The target is an HPt domain-containing protein from Herbaspirillum.

Target sequence: MNDNQYQHINPEPLLEAMGGDAAACRHMFGTFAQSAPATFGRLEDAIKADDAQQVKREAHSLKSMTALVGAGPLTDMLKAIEQQSRAEPPQSAQPQLPELKKLFAAVAGEVRHYVEQVGVPH

Starting nanobody (VHH) sequence: QVQLVESGGGMVQPGGSLRLSCAASGFTSDDYIDSWVRRAPGKGPEWVSDINLIVGTIWYADSVKGRFTISRDNAKNTLYLQMNSLKPEDTALYYCARLPFDTEGIFLHWGQGTQVTVSS

Folding the sequences together gives this model.
């Protein structure tokens, strides 16, 4: 059992990689907060349109960002969606979209809390 | 193996300029965050600037904003930090760092550092 207060993110691997520098870790989580919502929006639109090339691009980018914040289940879902977009013929990710949206919102909320809970303004 | 090699440090008077370079080799991922990080004598690391290649954004610490410029030459796989209007407080060992994204986890890679000294 770890002392992580979050259900959907895990700051500990990045914090450890950064030598325990909490400010640097918070900075990297802030990068997610600033960029991931727009990337998710483009991914959602691409899934709805069954645009496999766009799904591949946006899922890949978002996967890298979710891995940064330690969002394992969401990262795994994005990995699967990226793989579906590469299939011949491409497999639609529309069935996964409801759970994807729910999980992304949970992750994004926890990231915002983490970035803001130490009292440092943007 | 992966490697980051900094260069361009030196001694300069206050108000002067330097350009740091960081040559990267051996990395296989196209998705990464490149950073400049400095360590002043007796202090911990301070993140100075980064360039996020995943989403195409640039960030600067408030202490250097307006004076420092991060850039890349993709053909040379080289990261730069143009430092203008240098102050004695900028004296530090400057490292480049790369955070590549892959399936093996989170590993921050560091160069050896290049010394910047700003003094009269």
């Amino acid at each position: 059992m770890n002392d992580n207060q979050y259900q959907h993110i895990n700051p500990e691997p990045l914090l450890e990689a950064m030598g325990g520098d909490a400010a640097a870790c918070r900075h990297m989580f802030g990068t997610f907060a600033q960029s991931a919502p727009a990337t998710f929006g483009r991914l959602e639109d691409a899934i709805k349109a069954d645009d496999a090339q766009q799904v591949k691009r946006e899922a890949h980018s978002l996967k890298s960002m979710t891995a940064l914040v330690g969002a394992g289940p969401l990262t795994d879902m994005l990995k699967a969606i990226e793989q579906q977009s590469r299939a011949e013929p491409p497999q639609s990710a529309q069935p996964q979209l409801p759970e994807l949206k729910k999980l992304f919102a949970a992750v994004a909320g926890e990231v915002r809390h983490y970035v803001e809970q130490v009292g440092v303004p943007h | 193996q992966v490697q980051l090699v900094e260069s361009g440090g030196g001694m300069v008077q206050p108000g002067g300029s330097l350009r740091l370079s960081c040559a990267a080799s051996g990395f296989t991922s196209d998705d990464y965050i490149d950073s400049w990080v400095r360590r002043a004598p007796g202090k911990g690391p301070e993140w100075v600037s980064d360039i996020n290649l995943i989403v195409g954004t640039i960030w600067y610490a408030d202490s250097v904003k307006g004076r420092f410029t991060i850039s890349r030459d993709n053909a040379k796989n080289t990261l730069y930090l143009q430092m203008n209007s240098l102050k004695p407080e900028d004296t530090a060992l400057y490292y480049c760092a790369r955070l590549p994204f892959d399936t093996e986890g989170i590993f921050l890679h560091w160069g050896q550092g290049t010394q910047v000294t700003v003094s009269s």

Every structure and outcome here is a computational prediction, and none has been measured in a laboratory.

Once F101K/L108V is introduced into the binder's CDR3 (numbering runs sequentially along each chain), the predicted interaction with the target strengthens. F101 rests against target L68, whereas K101 lies against target S64, and binder L99 takes up a contact with L68. The shorter V108 keeps leucine's contact with target M18 and adds A17. Because the replacements come together, this variant alone cannot credit either. It becomes the baseline, the design on which further replacements are made.

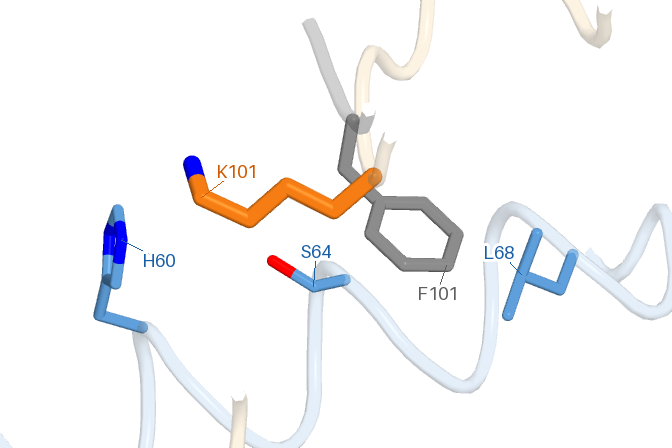
F101K is shown with the old side chain in gray, the new one in orange, and target H60, S64 and L68 in blue. Throughout, dashed lines are the polar contacts of just the one model drawn; a bond that most other predictions lack is treated as absent in the text.

Carrying I106V, the binder is predicted to be greatly impaired in binding compared with the baseline. I106 sits against target P13, L14 and L68, while the valine variant cannot be placed reliably on the target. Valine is only one carbon smaller, which suggests that this hydrophobic patch needs isoleucine's full reach. I106 stays.

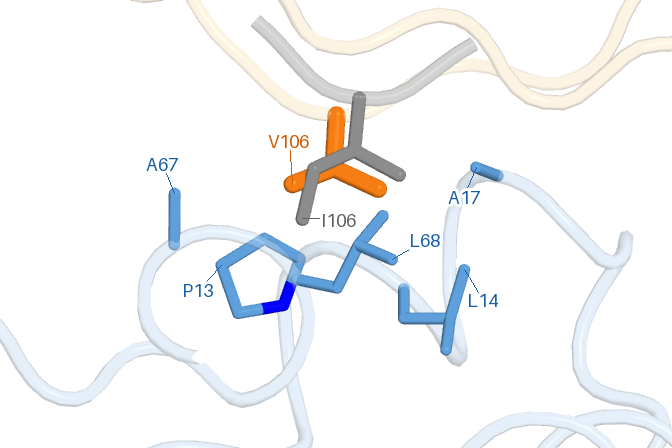
I106V is shown near target P13, L14, A17, A67 and L68.

Relative to the baseline, W59N/F107W makes the modelled interaction much weaker. In CDR2, W59 lies against target H27 and Q34, while F107 in CDR3 only grazes target A17. The variant has no dependable binding pose. Losing the broad tryptophan ring at 59 is a plausible cause, although added bulk at 107 could also contribute. Neither replacement is kept.

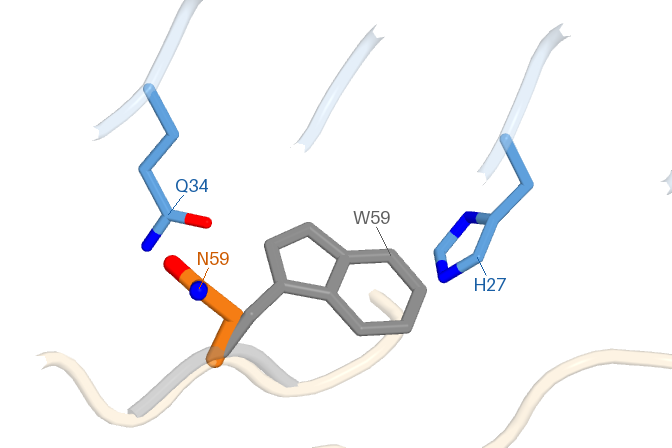
W59N is shown near target H27 and Q34, with the variant laid onto the earlier design's pose.

With I54Q/K101Y in place, the computed interaction weakens. I54 in CDR2 nestles against target S61 and S64 and makes a backbone hydrogen bond to S61. The polar, flexible glutamine loses that bond and merely brushes S61. Y101 touches target S64 just as lysine does, so position 54 is the likelier source of the loss. The baseline is unchanged.

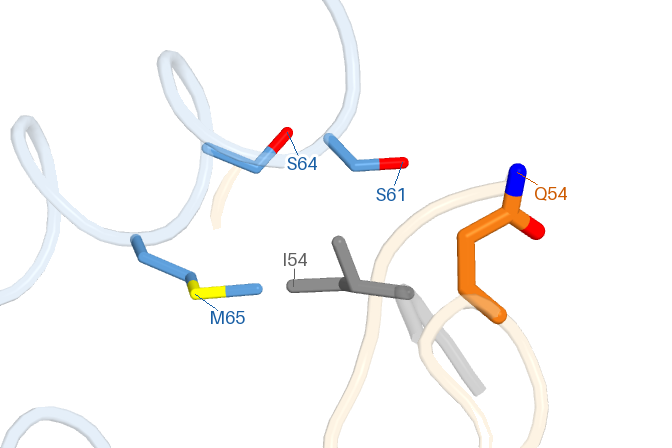
I54Q is shown beside target S61, S64 and M65.

Carrying T103H, the binder is expected to bind far less well than the baseline. T103 in CDR3 has no persistent contact with the target, yet the histidine variant yields no trustworthy pose. The contacts do not explain this, though a larger ring might disturb the loop's shape. T103 is retained.

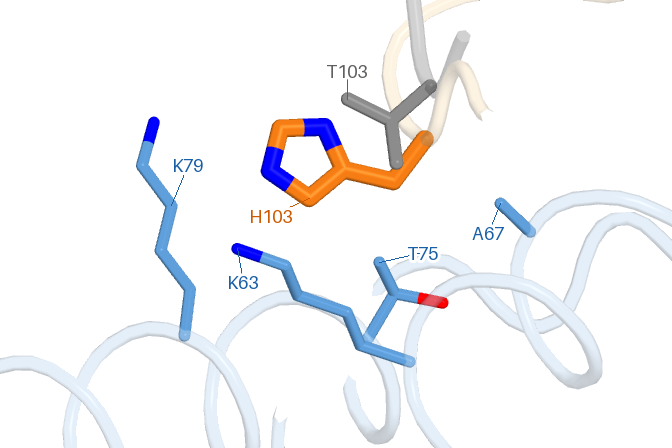
T103H is shown with target K63, A67, T75 and K79.

Against the baseline, I54L makes the predicted interaction weaker. Leucine preserves both the backbone hydrogen bond to target S61 and the packing against S61 and S64, so the contacts offer no clear cause. The two side chains are the same size but branch differently, and that shape may matter against this helix. I54 remains.

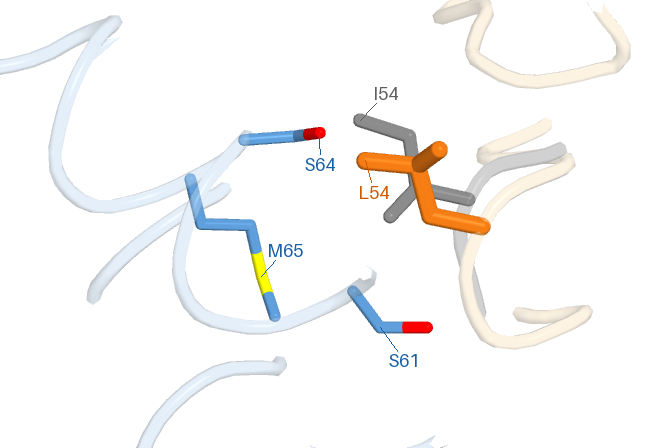
I54L is shown beside target S61, S64 and M65.

Once P100A is introduced, the modelled interaction strengthens. Neither proline nor alanine at this CDR3 position holds a steady contact with the target. The changes appear elsewhere: binder I33 gains target T31, while binder K101 leaves target S64 and binder I106 leaves target L14. Proline restricts the backbone, so removing it may let the loop settle differently. This variant becomes the baseline, now carrying P100A/F101K/L108V.

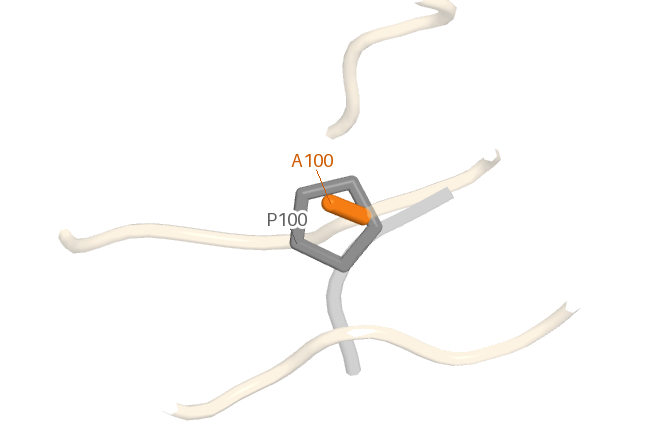
P100A is shown with no target residue close enough to be drawn.

With N52F in CDR2, the binder is severely impaired in predicted binding relative to the baseline. N52 lightly touches target S35 and M65, whereas phenylalanine presses against T31 and M65. The surrounding contacts rearrange: binder I33 trades target T31 for L68, binder I54 trades target S64 for H60, binder V55 gains target S61, and framework W47 loses target M18. The ring seems to make room for itself at its neighbours' expense, and it is not kept.

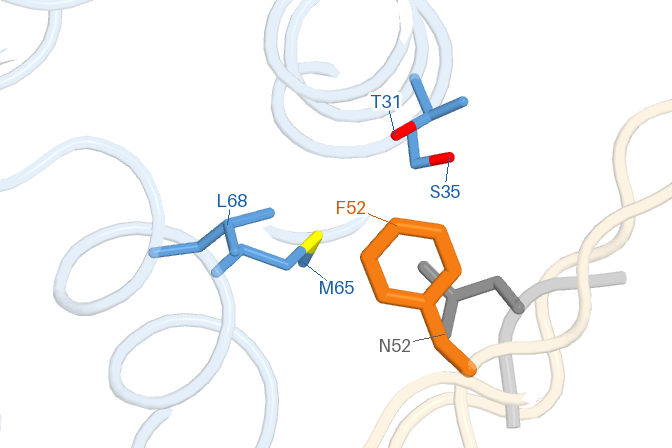
N52F is shown among target T31, S35, M65 and L68.

Relative to the baseline, T57I makes the computed interaction much weaker. T57 in CDR2 forms a hydrogen bond with target S35, but isoleucine has no hydroxyl and only skims that serine. The backbone hydrogen bond from binder I58 to target Q34 also disappears, as does the contact of binder I33 with target T31. This polar spot appears to need a polar partner, and T57 stays.

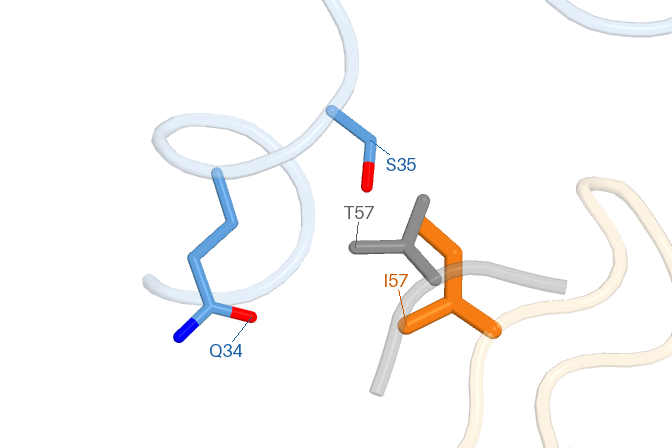
T57I is shown next to target Q34 and S35.

When V108L restores the starting leucine, the predicted interaction weakens. V108 contacts both A17 and M18 on a target helix, while leucine contacts only M18. This single replacement isolates position 108 and supports a benefit from valine, whose compact shape probably fits the patch better. The baseline keeps V108.

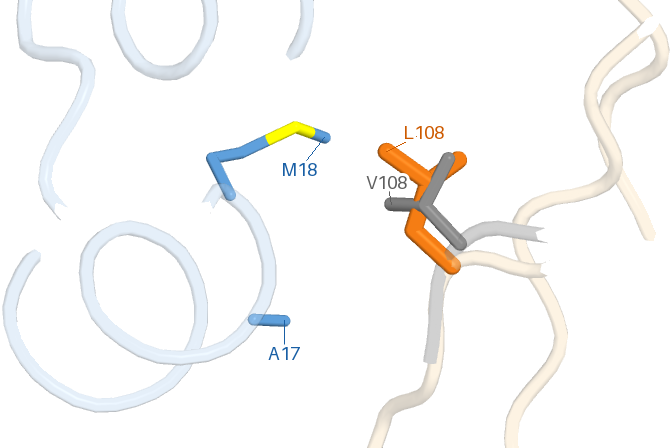
V108L is shown against target A17 and M18.

Carrying K101F, which also restores a starting residue, the binder is improved in predicted binding over the baseline. K101 has no lasting target contact in the baseline, whereas phenylalanine lies across target S64, A67 and L68. Binder I106 also regains target L14. An aromatic ring likely suits this mostly nonpolar surface better than a charged chain, so the earlier double replacement may have succeeded despite its lysine. The new baseline carries P100A/L108V.

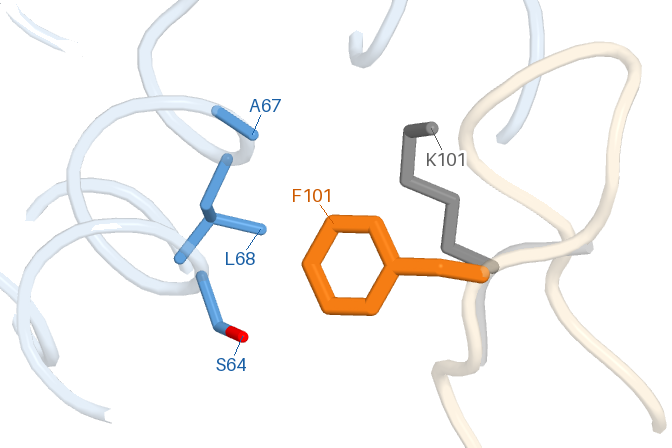
K101F is shown against target S64, A67 and L68.

On this updated baseline, N52F makes the modelled interaction far weaker. Asparagine's glancing contacts with target T31, S35 and M65 give way to firmer packing against T31 and M65. Binder I54 gains target H60 but loses S64 and its backbone hydrogen bond to S61. Binder I33 loses target T31, while binder L99 gains target L14. Again the ring appears to displace useful contacts nearby, and N52 is retained.

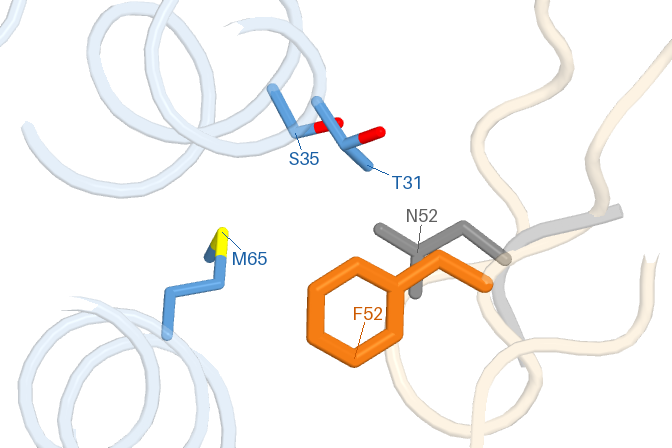
N52F is shown among target T31, S35 and M65.

Once I54V is introduced, the computed interaction weakens. Valine keeps the backbone hydrogen bond to target S61 and the packing against S61 and S64, but falls short of M65. Binder D50 also stops packing against target H27, and binder F101 loses target A67. Valine branches as isoleucine does, so length seems to matter here as well as shape. The baseline stands.

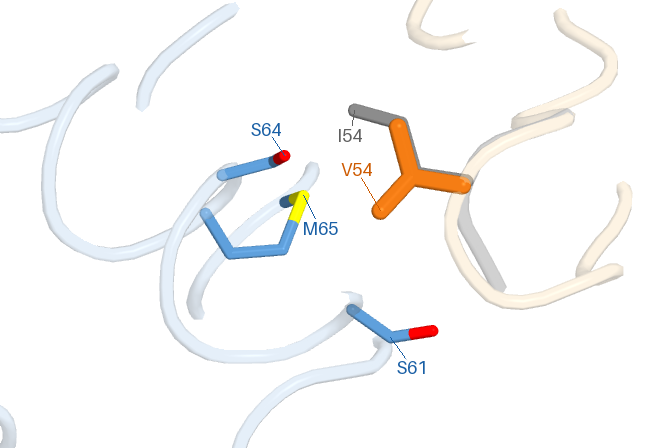
I54V is shown beside target S61, S64 and M65.

Carrying I54V/V55M, the binder is predicted to bind less well than the baseline. V55 touches target S35 and M65, and the longer methionine adds A36, T39 and L62. However, V54 again misses target M65, and binder I33, D50 and F101 lose their packing against target T31, H27 and A67, respectively. Methionine's wider reach does not rescue I54V, and its effect alone is unknown. Neither replacement is carried forward.

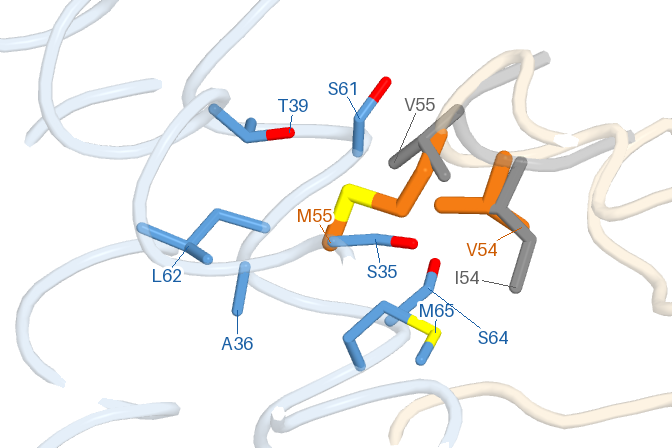
I54V/V55M is shown with target S35, A36, T39, S61, L62, S64 and M65.

Relative to the baseline, N52F/F107E makes the predicted interaction much weaker. F52 leans on target M65 in place of asparagine's light contacts, and neither residue at 107 engages the target steadily. Binder L99 gains target L14, but the hydrogen bonds from binder D31 to target H60 and from binder I54 to target S61 are lost, along with the contact of binder F101 with target A67. N52F alone causes a large drop, so it could account for this one, leaving the role of F107E unresolved. The baseline is kept.

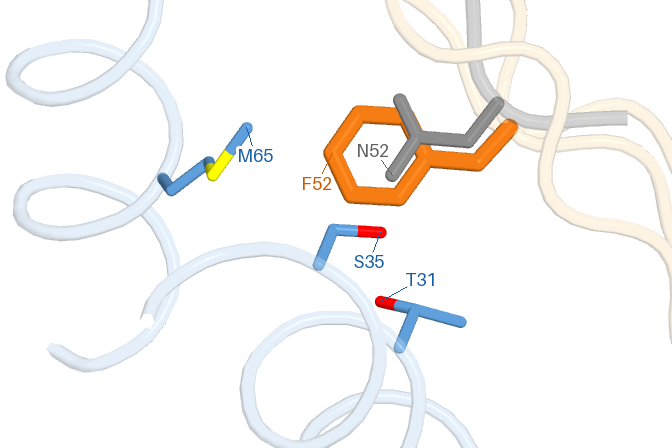
N52F, from the N52F/F107E variant, is shown among target T31, S35 and M65.

The best design overall is the starting nanobody with P100A/L108V. It is predicted to bind far better than the start, and its interface is modelled with moderate confidence.

Final sequence: QVQLVESGGGMVQPGGSLRLSCAASGFTSDDYIDSWVRRAPGKGPEWVSDINLIVGTIWYADSVKGRFTISRDNAKNTLYLQMNSLKPEDTALYYCARLAFDTEGIFVHWGQGTQVTVSS

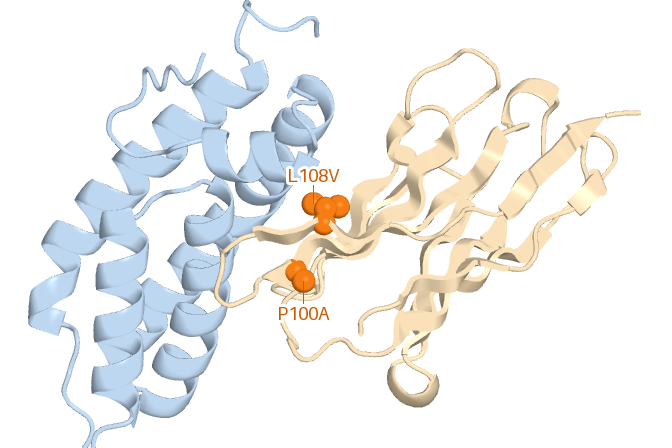
The whole final complex is shown with the target in pale blue, the binder in pale orange, and the side chains that differ from the start as orange spheres.

For this target, the predictions favor a hydrophobic CDR3 face, with binder L99, F101, I106 and V108 covering target L14, A17, M18, M28, A67 and L68. They prefer phenylalanine to lysine at 101, isoleucine to valine at 106, and valine to leucine at 108. Alanine is favored over proline at 100, even without a steady target contact.

In CDR2, they favor isoleucine at 54 against target S61, S64 and M65, a small polar asparagine at 52, and a hydrogen-bonding threonine at 57. Tryptophan at 59 is probably worth keeping beside target H27. Binder D31 and D50 supply hydrogen bonds, and binder I33, W47 and V55 add packing, though none of these is varied on its own. The predictions argue against a bulky ring at 52, isoleucine at 57, histidine at 103, and trimming or reshaping the isoleucine at 54 or shortening the one at 106.